Researcher: The target is a bacterial isochorismatase-like domain-containing protein.

Target sequence: MHTIKMSAAALERGKKNRGGRDHAFETFDPARTAHVIVDLQNGFMEEGAVSEIPVARDIVPNVNALSQAIRAAGGTNIFLRYTYDPNEKIAWTSWYGDMLGTPFSEGLRKGFAAGEHDHALWPELDVAEGEPVLDKTRFSGFTQGTCDLHKVLQELDVDTVLITGTVTNCCSEATARDAQQLSYKVIFLSDGNAALNDDEHNGTLDSLYPVFADVRTTKEVIGLLNAGAATRTAAE

Starting minibinder: MLERMLREVETDPDLTAEEARAILLAARRIREAAARSSEPGAREEEELARETHRAAKARHLRLFAKEEGFGFAER

Co-folded model of the target and the binder:
């Protein structure tokens, strides 16, 4: 589990932008909320895997608890999978050909093709029948023409996204930033995302909190979901 | 009306994705209104609206996924 240590400057700027509030999204409609679970696949999760993130195994109980709370509250869980597709129209050569060295690039392309072991969701994830599993061929789930995430969210009338998964400062962060720019309310789970180290993880939290997202723990968000259900049952 | 909507999403073989989505949206609005109401029967209406919304969402996702070609969890 990452040690959370956000910078005083990021916290102060974010609070100032919120008019003195710590959070922008203190209420939200669970029925219009999606829990977007980013890339919790064997290739990131297994000890010794091609792109192993060791902390990612530690966040699974938190991710599962949030998934259960979202189901109970009438929201939607959506699982994203980082995917190599050799047949996509625009090959990602700036990543696989230029940024990455050959052994690592080949490892990712081999492991994250559909049907491969590394591509499959981590078996310890709490996944219910009928929940969408969407492949993406970029870091963000919102890169145009590379994932159905935005279409699915719009069809479900979602206006709020909760972000968990891997890698905090890569696919999770990219997805959160794009969601905000598409006018979704974004809550980024500080104990539901994983990076290679605490510095990279906290760097993302400091980058997102001032303008892109609320940053909250899974217990806090579960509390909001439960309070919302109780409040709606009892006349407000 | 919620009883009819629920029956439609559960049993109508000709229901379209667009019709399922309309029921999803209507059920959500009814649930929100019932949650804010102190009238007799509001809690029963809220429960039925929640059930209808869940069923409509599930039906809509299956119909929409068929149109778009994405999959679901099968575990």
């Amino acid at each position: 589990m990452h040690t959370i240590k956000m910078s005083a400057a990021a916290l102060e700027r974010g609070k100032k932008n919120r008019g003195g509030r710590d959070h922008a999204f203190e209420t939200f409609d669970p029925a219009r909320t999606a829990h977007v679970i980013v890339d919790l696949q064997n290739g990131f999760m297994e000890e010794g895997a091609v792109s192993e993130i060791p902390v990612a195994r530690d966040i699974v109980p938190n991710v599962n608890a949030l998934s259960q709370a979202i189901r109970a509250a009438g929201g939607t869980n959506i699982f994203l999978r980082y995917t190599y597709d050799p047949n996509e129209k625009i090959a990602w050569t700036s990543w696989y050909g230029d940024m990455l060295g050959t052994p690592f690039s080949e490892g990712l392309r081999k492991g994250f093709a559909a049907g491969e072991h590394d591509h499959a969701l981590w078996p310890e994830l709490d996944v219910a029948e009928g929940e969408p599993v969407l492949d993406k061929t970029r870091f963000s789930g919102f890169t145009q023409g590379t994932c159905d995430l935005h279409k699915v969210l719009q069809e479900l009338d979602v206006d709020t996204v909760l972000i968990t998964g891997t890698v905090t400062n890569c696919c999770s962060e990219a997805t959160a930033r794009d969601a905000q720019q598409l006018s979704y309310k974004v809550i980024f789970l500080s104990d539901g995302n994983a990076a290679l180290n605490d510095d990279e993880h906290n760097g993302t939290l400091d980058s997102l909190y001032p303008v892109f997202a609320d940053v909250r723990t899974t217990k806090e968000v579960i509390g909001l979901l439960n309070a919302g259900a109780a409040t709606r049952t009892a006349a407000e | 009306m919620l009883e009819r909507m629920l029956r439609e999403v559960e049993t109508d073989p000709d229901l379209t994705a667009e019709e399922a989505r309309a029921i999803l949206l209507a059920a959500r609005r009814i649930r929100e209104a019932a949650a804010r109401s102190s009238e007799p029967g509001a809690r029963e209406e809220e429960e039925l609206a929640r059930e209808t919304h869940r069923a409509a969402k599930a039906r809509h996702l299956r119909l929409f996924a068929k149109e778009e070609g994405f999959g679901f969890a099968e575990r």

Modeller: Every structure and outcome here is computed, with no binding measurements behind it.

Researcher: Briefly, what does isoleucine in place of the binder's Glu47, which has no steady target contact, do to binding?

Modeller: No predicted effect. Ile47 only grazes the target's Glu236, probably too little to matter.

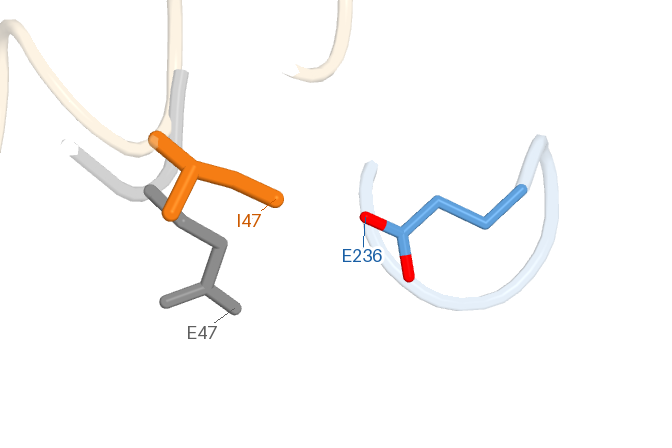
Isoleucine in place of Glu47 near Glu236, with the old side chain gray, the new one orange and target residues blue. Dashes in these pictures mark polar contacts in a single prediction; the text goes by what most predictions agree on, which may be fewer bonds.

Researcher: Would a mutant with valine in place of Ser37 and arginine in place of Ala73 be preferred? Ser37 has no lasting contact. Ala73 packs on the target's Val127 and makes backbone hydrogen bonds with Gly130 and Glu131.

Modeller: No, the reference is predicted to bind better. Val37 makes no steady contact either, while Arg73 keeps Val127 but loses the backbone bonds. Disturbed strand pairing is a plausible cause, though neither replacement is isolated.

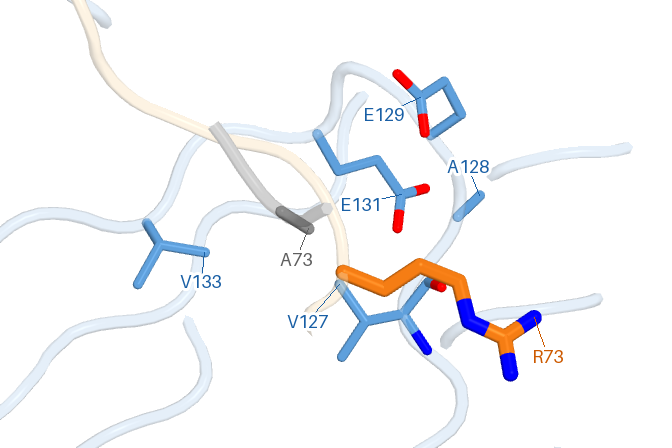
Arginine in place of Ala73, with target Val127, Glu131 and Val133.

Researcher: Up, down or flat with valine in place of His53 and glutamine in place of Lys57? His53 rests on the target's Ala31. Lys57 hydrogen-bonds to Thr76 and the Gly74 and Gly75 backbone, and packs on Leu156.

Modeller: Predicted binding is sharply down, and no reliable pose emerges. Lysine's charged tip suits backbone carbonyls, so losing it may be costly, but the His53 replacement could also be responsible.

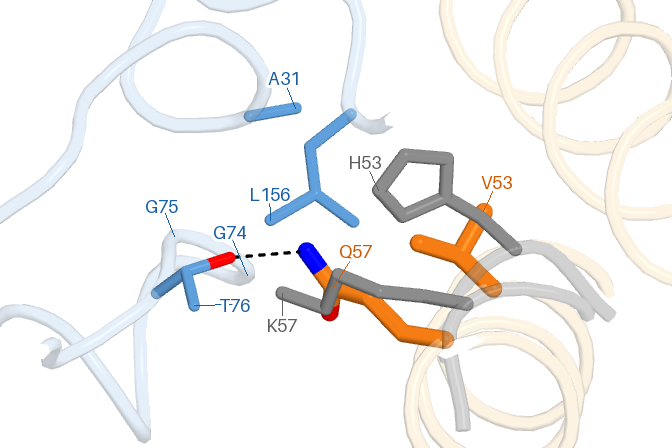
Valine in place of His53 and glutamine in place of Lys57, with target Ala31, Gly74, Gly75, Thr76 and Leu156.

Researcher: What does phenylalanine in place of Leu61 do? The leucine packs on the target's Pro132 and Leu156.

Modeller: It impairs predicted binding. The ring keeps those partners and adds Val152, so the contacts don't explain the loss. Perhaps it fits this hydrophobic patch less comfortably.

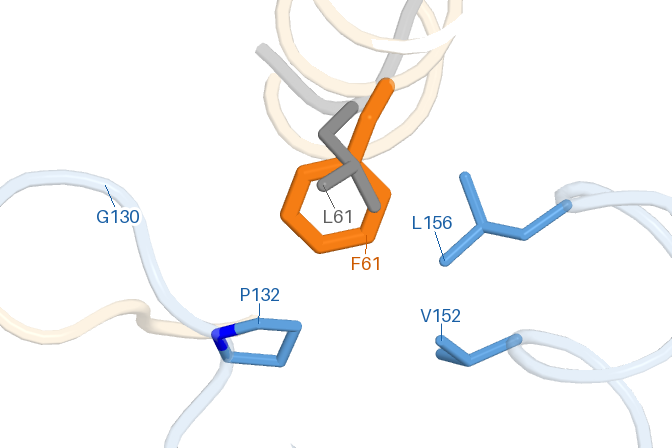
Phenylalanine in place of Leu61, with target Pro132, Val152 and Leu156.

Researcher: Would phenylalanine in place of Arg50, which has no steady contact, be preferred?

Modeller: Yes, it is predicted to bind better and becomes the reference. Phe50 lies against the target's Ala73 and Gly74. Such small residues leave backbone exposed, which a flat ring probably covers well.

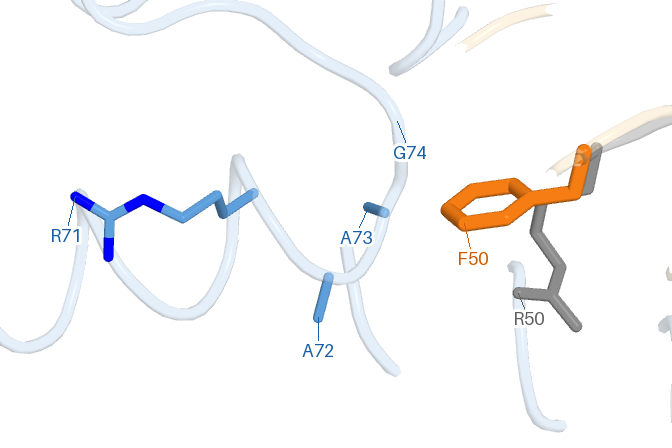
Phenylalanine in place of Arg50, with target Ala73 and Gly74.

Researcher: Up, down or flat with phenylalanine in place of Arg28 and tyrosine in place of Arg75? Arg28 packs on the target's Ala31 and Arg32, despite the latter's like charge, and forms a salt bridge with Asp157. Arg75 just brushes Val127.

Modeller: Far down in the prediction, and the pose shifts. Phe28 meets the target's Ala31, Gly74 and Arg232. Tyr75 packs on Val127 and Val133 and bonds to the Val127 and Ala128 backbone. But the Asp157 bridge is gone, and the binder's Arg21 lets go of Gln154 and Glu155. Those polar losses may outweigh the gains, whichever replacement drives them.

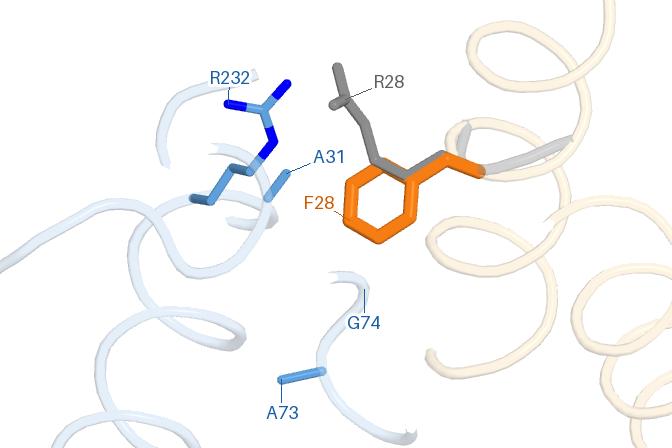
Phenylalanine in place of Arg28, with target Ala31, Gly74 and Arg232, the old binder overlaid on the new pose.

Researcher: What about histidine in place of Leu25 and methionine in place of Ala73? Leu25 touches the target's Asp157, and Ala73 has its Val127 contact and backbone pairing.

Modeller: They impair predicted binding. His25 still touches Asp157, while Met73 packs on Val133 and loses the bonds to Gly130 and Glu131. That echoes arginine and suggests long side chains disturb this pairing, though both come with another replacement.

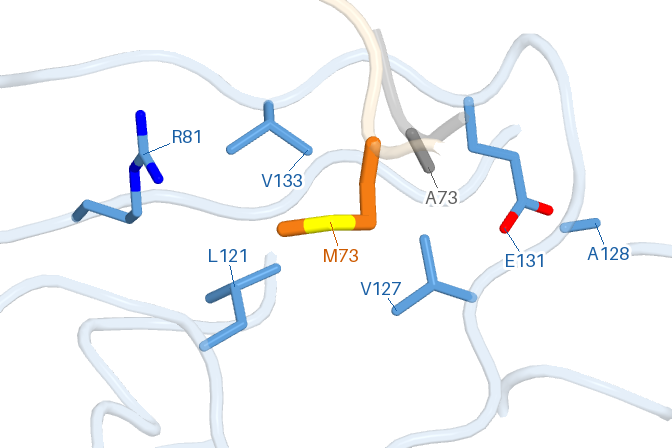
Methionine in place of Ala73, with target Val127, Glu131 and Val133.

Researcher: Would lysine in place of Arg21 be preferred? The arginine packs on the target's Glu155 and hydrogen-bonds to the Gln154 and Glu155 backbone.

Modeller: No, the reference is expected to bind better. Lys21 packs on Glu155 and forms a salt bridge with it, but lacks the backbone bonds. Positive charge alone seems unable to replace arginine's broad hydrogen-bonding tip.

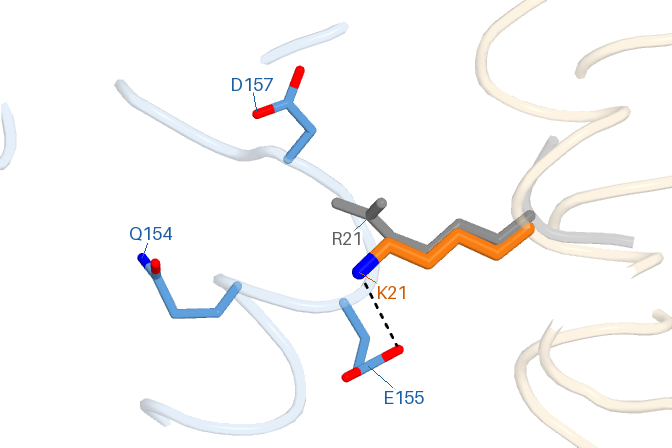
Lysine in place of Arg21, with target Gln154, Glu155 and Asp157.

Researcher: And histidine in place of that same Arg21: up, down or flat?

Modeller: Steeply down, as modelled. His21 bonds to the Glu155 backbone but loses Gln154 and the packing, and the binder's Phe72 leaves the target's Pro132. Shorter and mostly neutral, histidine probably lacks both the reach and the charge for this acidic spot.

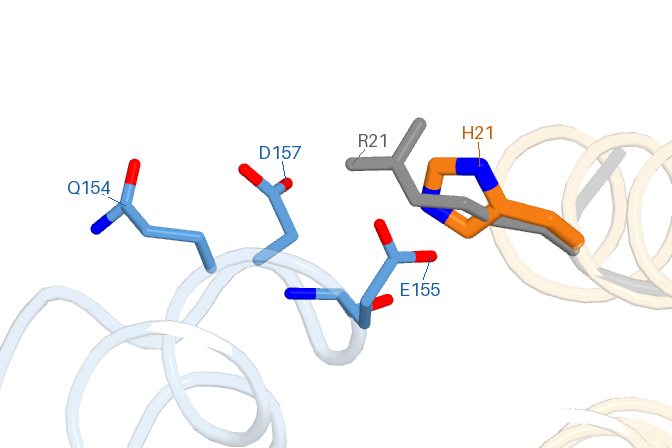
Histidine in place of Arg21, with target Gln154, Glu155 and Asp157.

Researcher: What do aspartate in place of Arg21 and valine in place of Phe72 do? Arg21 still holds Gln154 and Glu155, and Phe72 packs on the target's Gly130, Glu131 and Pro132.

Modeller: They impair predicted binding. Asp21 hardly reaches Glu155, and Val72 loses Pro132. A short acid should suit this spot poorly, although the contacts don't explain why this pair suffers less than histidine alone.

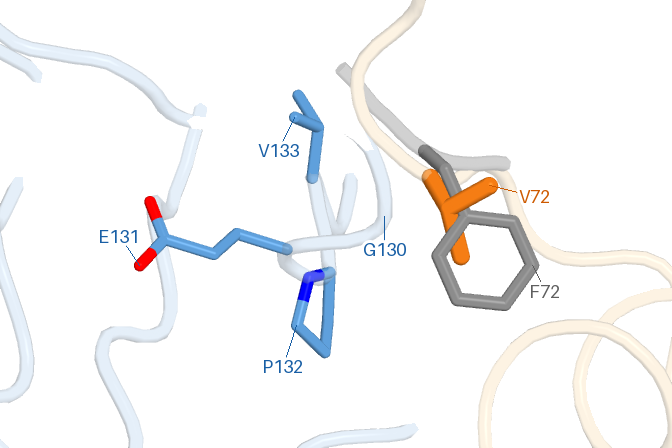
Valine in place of Phe72, with target Gly130, Glu131 and Pro132.

Researcher: Would valine in place of Gly71 with methionine in place of Arg75 be preferred? Gly71 pairs backbone to backbone with the target's Val133, and Arg75 grazes Val127.

Modeller: No, neither design is predicted to bind better, so the reference stays. Val71 loses the pairing and scarcely touches Val133, while Met75 packs on the target's Glu129. Loss and gain may cancel.

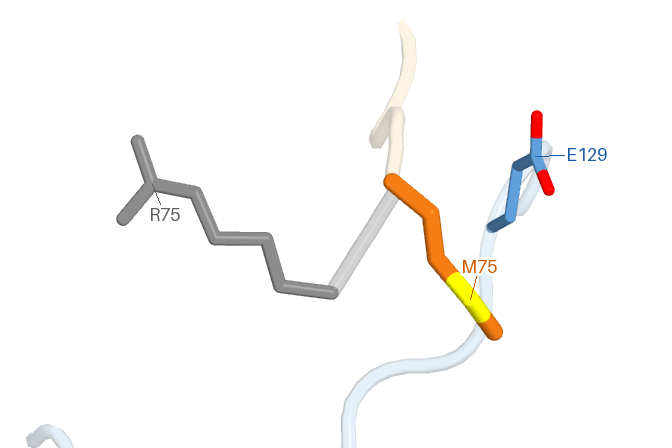
Methionine in place of Arg75, with target Glu129, the old binder overlaid on the new pose.

Researcher: Up, down or flat with tyrosine in place of Leu24 and valine in place of Phe72? Leu24 only skims the target's Leu156, and Phe72 covers Gly130 through Pro132.

Modeller: Predicted binding is up, and both replacements enter the reference. Tyr24 packs on Leu156 and hydrogen-bonds to its backbone, a fitting use of a ring with a hydroxyl. Val72 keeps only Gly130, and the binder's Arg62 gains a salt bridge with Glu129, though Arg21 loses its Gln154 bond. Tyrosine looks the likelier contributor, but it is never tried alone.

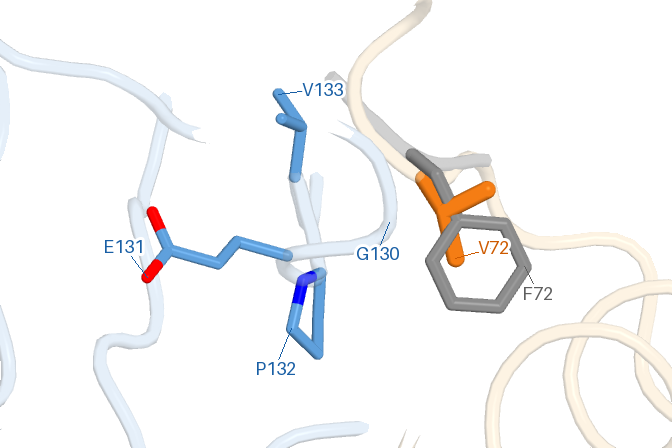
Valine in place of Phe72, with target Gly130, Glu131 and Pro132.

Researcher: On this reference, what does isoleucine in place of Glu47 do? The glutamate still has no steady contact.

Modeller: No predicted effect. Isoleucine finds no lasting partner either, so the position appears to lie outside the interface.

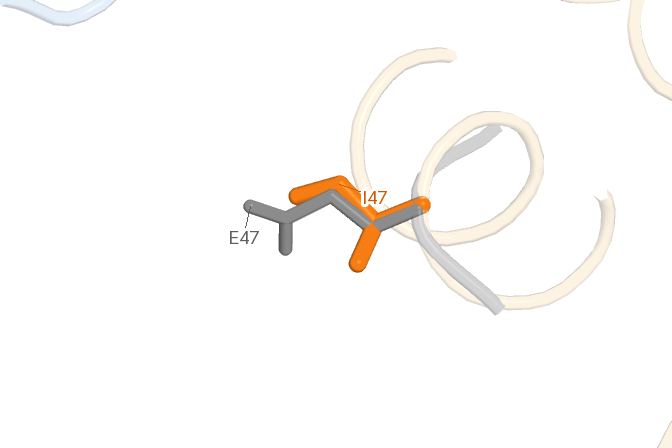
Isoleucine in place of Glu47, with no target residue near enough to draw.

Researcher: Would asparagine in place of Arg43, which grazes the target's Glu236, be preferred?

Modeller: No, predicted binding is about equal. Asn43 grazes it too, suggesting that arginine's charge contributes little there.

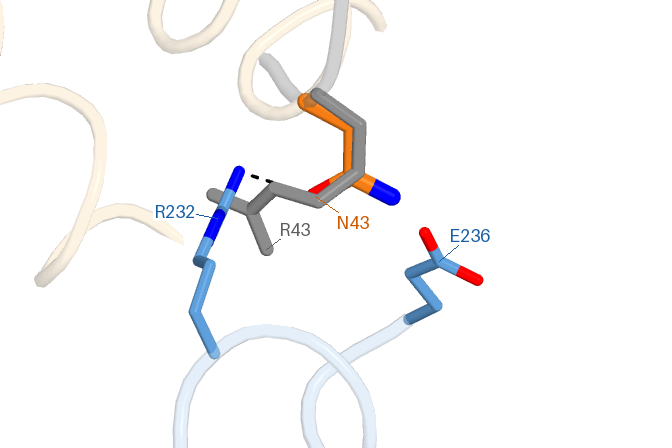
Asparagine in place of Arg43, with target Arg232 and Glu236.

Researcher: Up, down or flat with leucine in place of Phe64 and serine in place of Gly71? Phe64 packs on the target's Lys151, Val152 and Glu155, and Gly71 pairs with Val133.

Modeller: Up in the prediction, making this the reference. Leu64 keeps Val152 and Glu155, and Ser71 keeps the backbone pairing. The binder's His60 regains packing on Glu155, while its Glu68 trades a salt bridge with Lys151 for packing. Leucine may fit more snugly, or serine may steady the strand; this mutant cannot separate them.

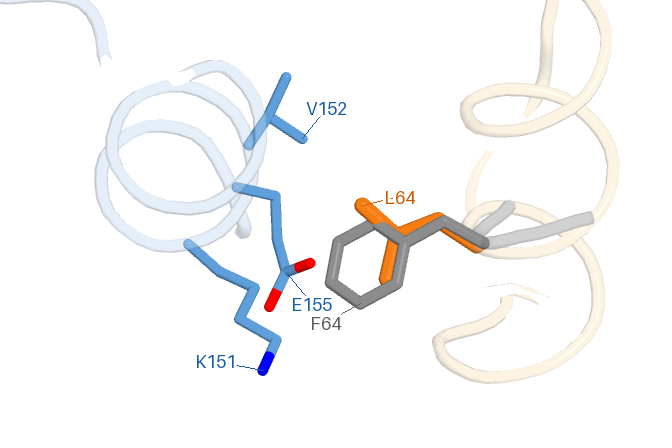
Leucine in place of Phe64, with target Lys151, Val152 and Glu155.

Researcher: What does valine in place of Thr52, which has no steady contact, do?

Modeller: No predicted effect. Valine is similar in size and also stays clear of the target, so the reference stands.

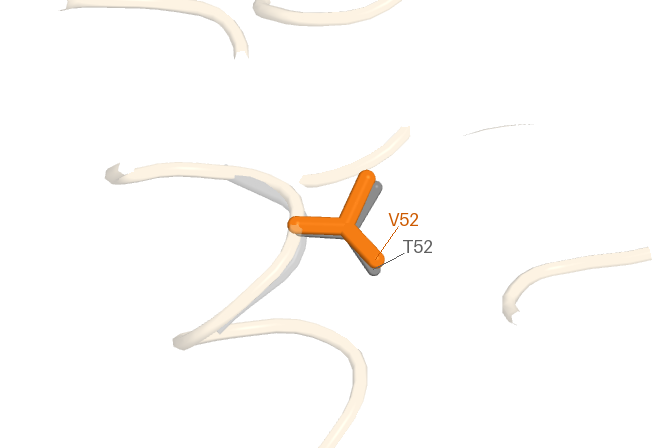
Valine in place of Thr52, with no target residue near enough to draw.

Researcher: Which design is best overall?

Modeller: The one carrying Tyr24, Phe50, Leu64, Ser71 and Val72. It is predicted to bind far better than the start, with a confidently modelled interface.

Final minibinder: MLERMLREVETDPDLTAEEARAIYLAARRIREAAARSSEPGAREEEELAFETHRAAKARHLRLLAKEEGFSVAER

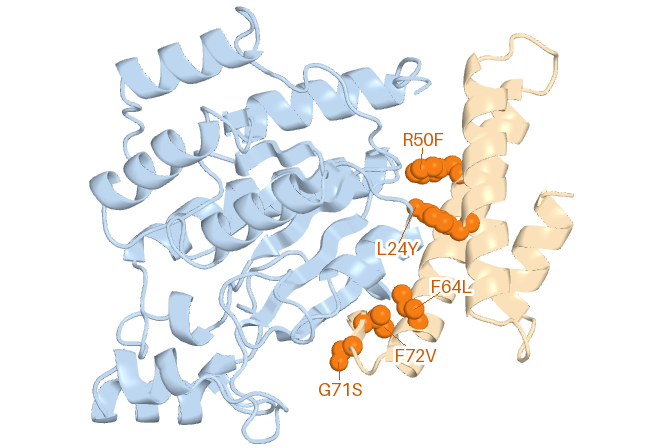
The final complex, target pale blue and binder pale orange, with side chains that differ from the start as orange spheres.

Researcher: What does this target want from a binder?

Modeller: The predictions favor long, basic side chains at its acidic edge: binder Arg21 against Glu155 and, less directly supported, Arg28 against Asp157. They also favor keeping Lys57 bonded to the target's Gly74 through Thr76. Aromatic rings suit binder position 50, over Gly74, and apparently 24, where tyrosine both packs on and bonds to Leu156.

The hydrophobic patch of target Pro132, Val152 and Leu156 takes leucine over phenylalanine at binder position 61, and possibly at 64. Small residues at binder positions 71 and 73 preserve backbone pairing with target Val133, Gly130 and Glu131.

The predictions argue against replacing Arg21, enlarging Leu61 or Ala73, and giving up polar anchors for extra packing. The replacements tried at peripheral binder positions 43, 47 and 52 offer no expected gain.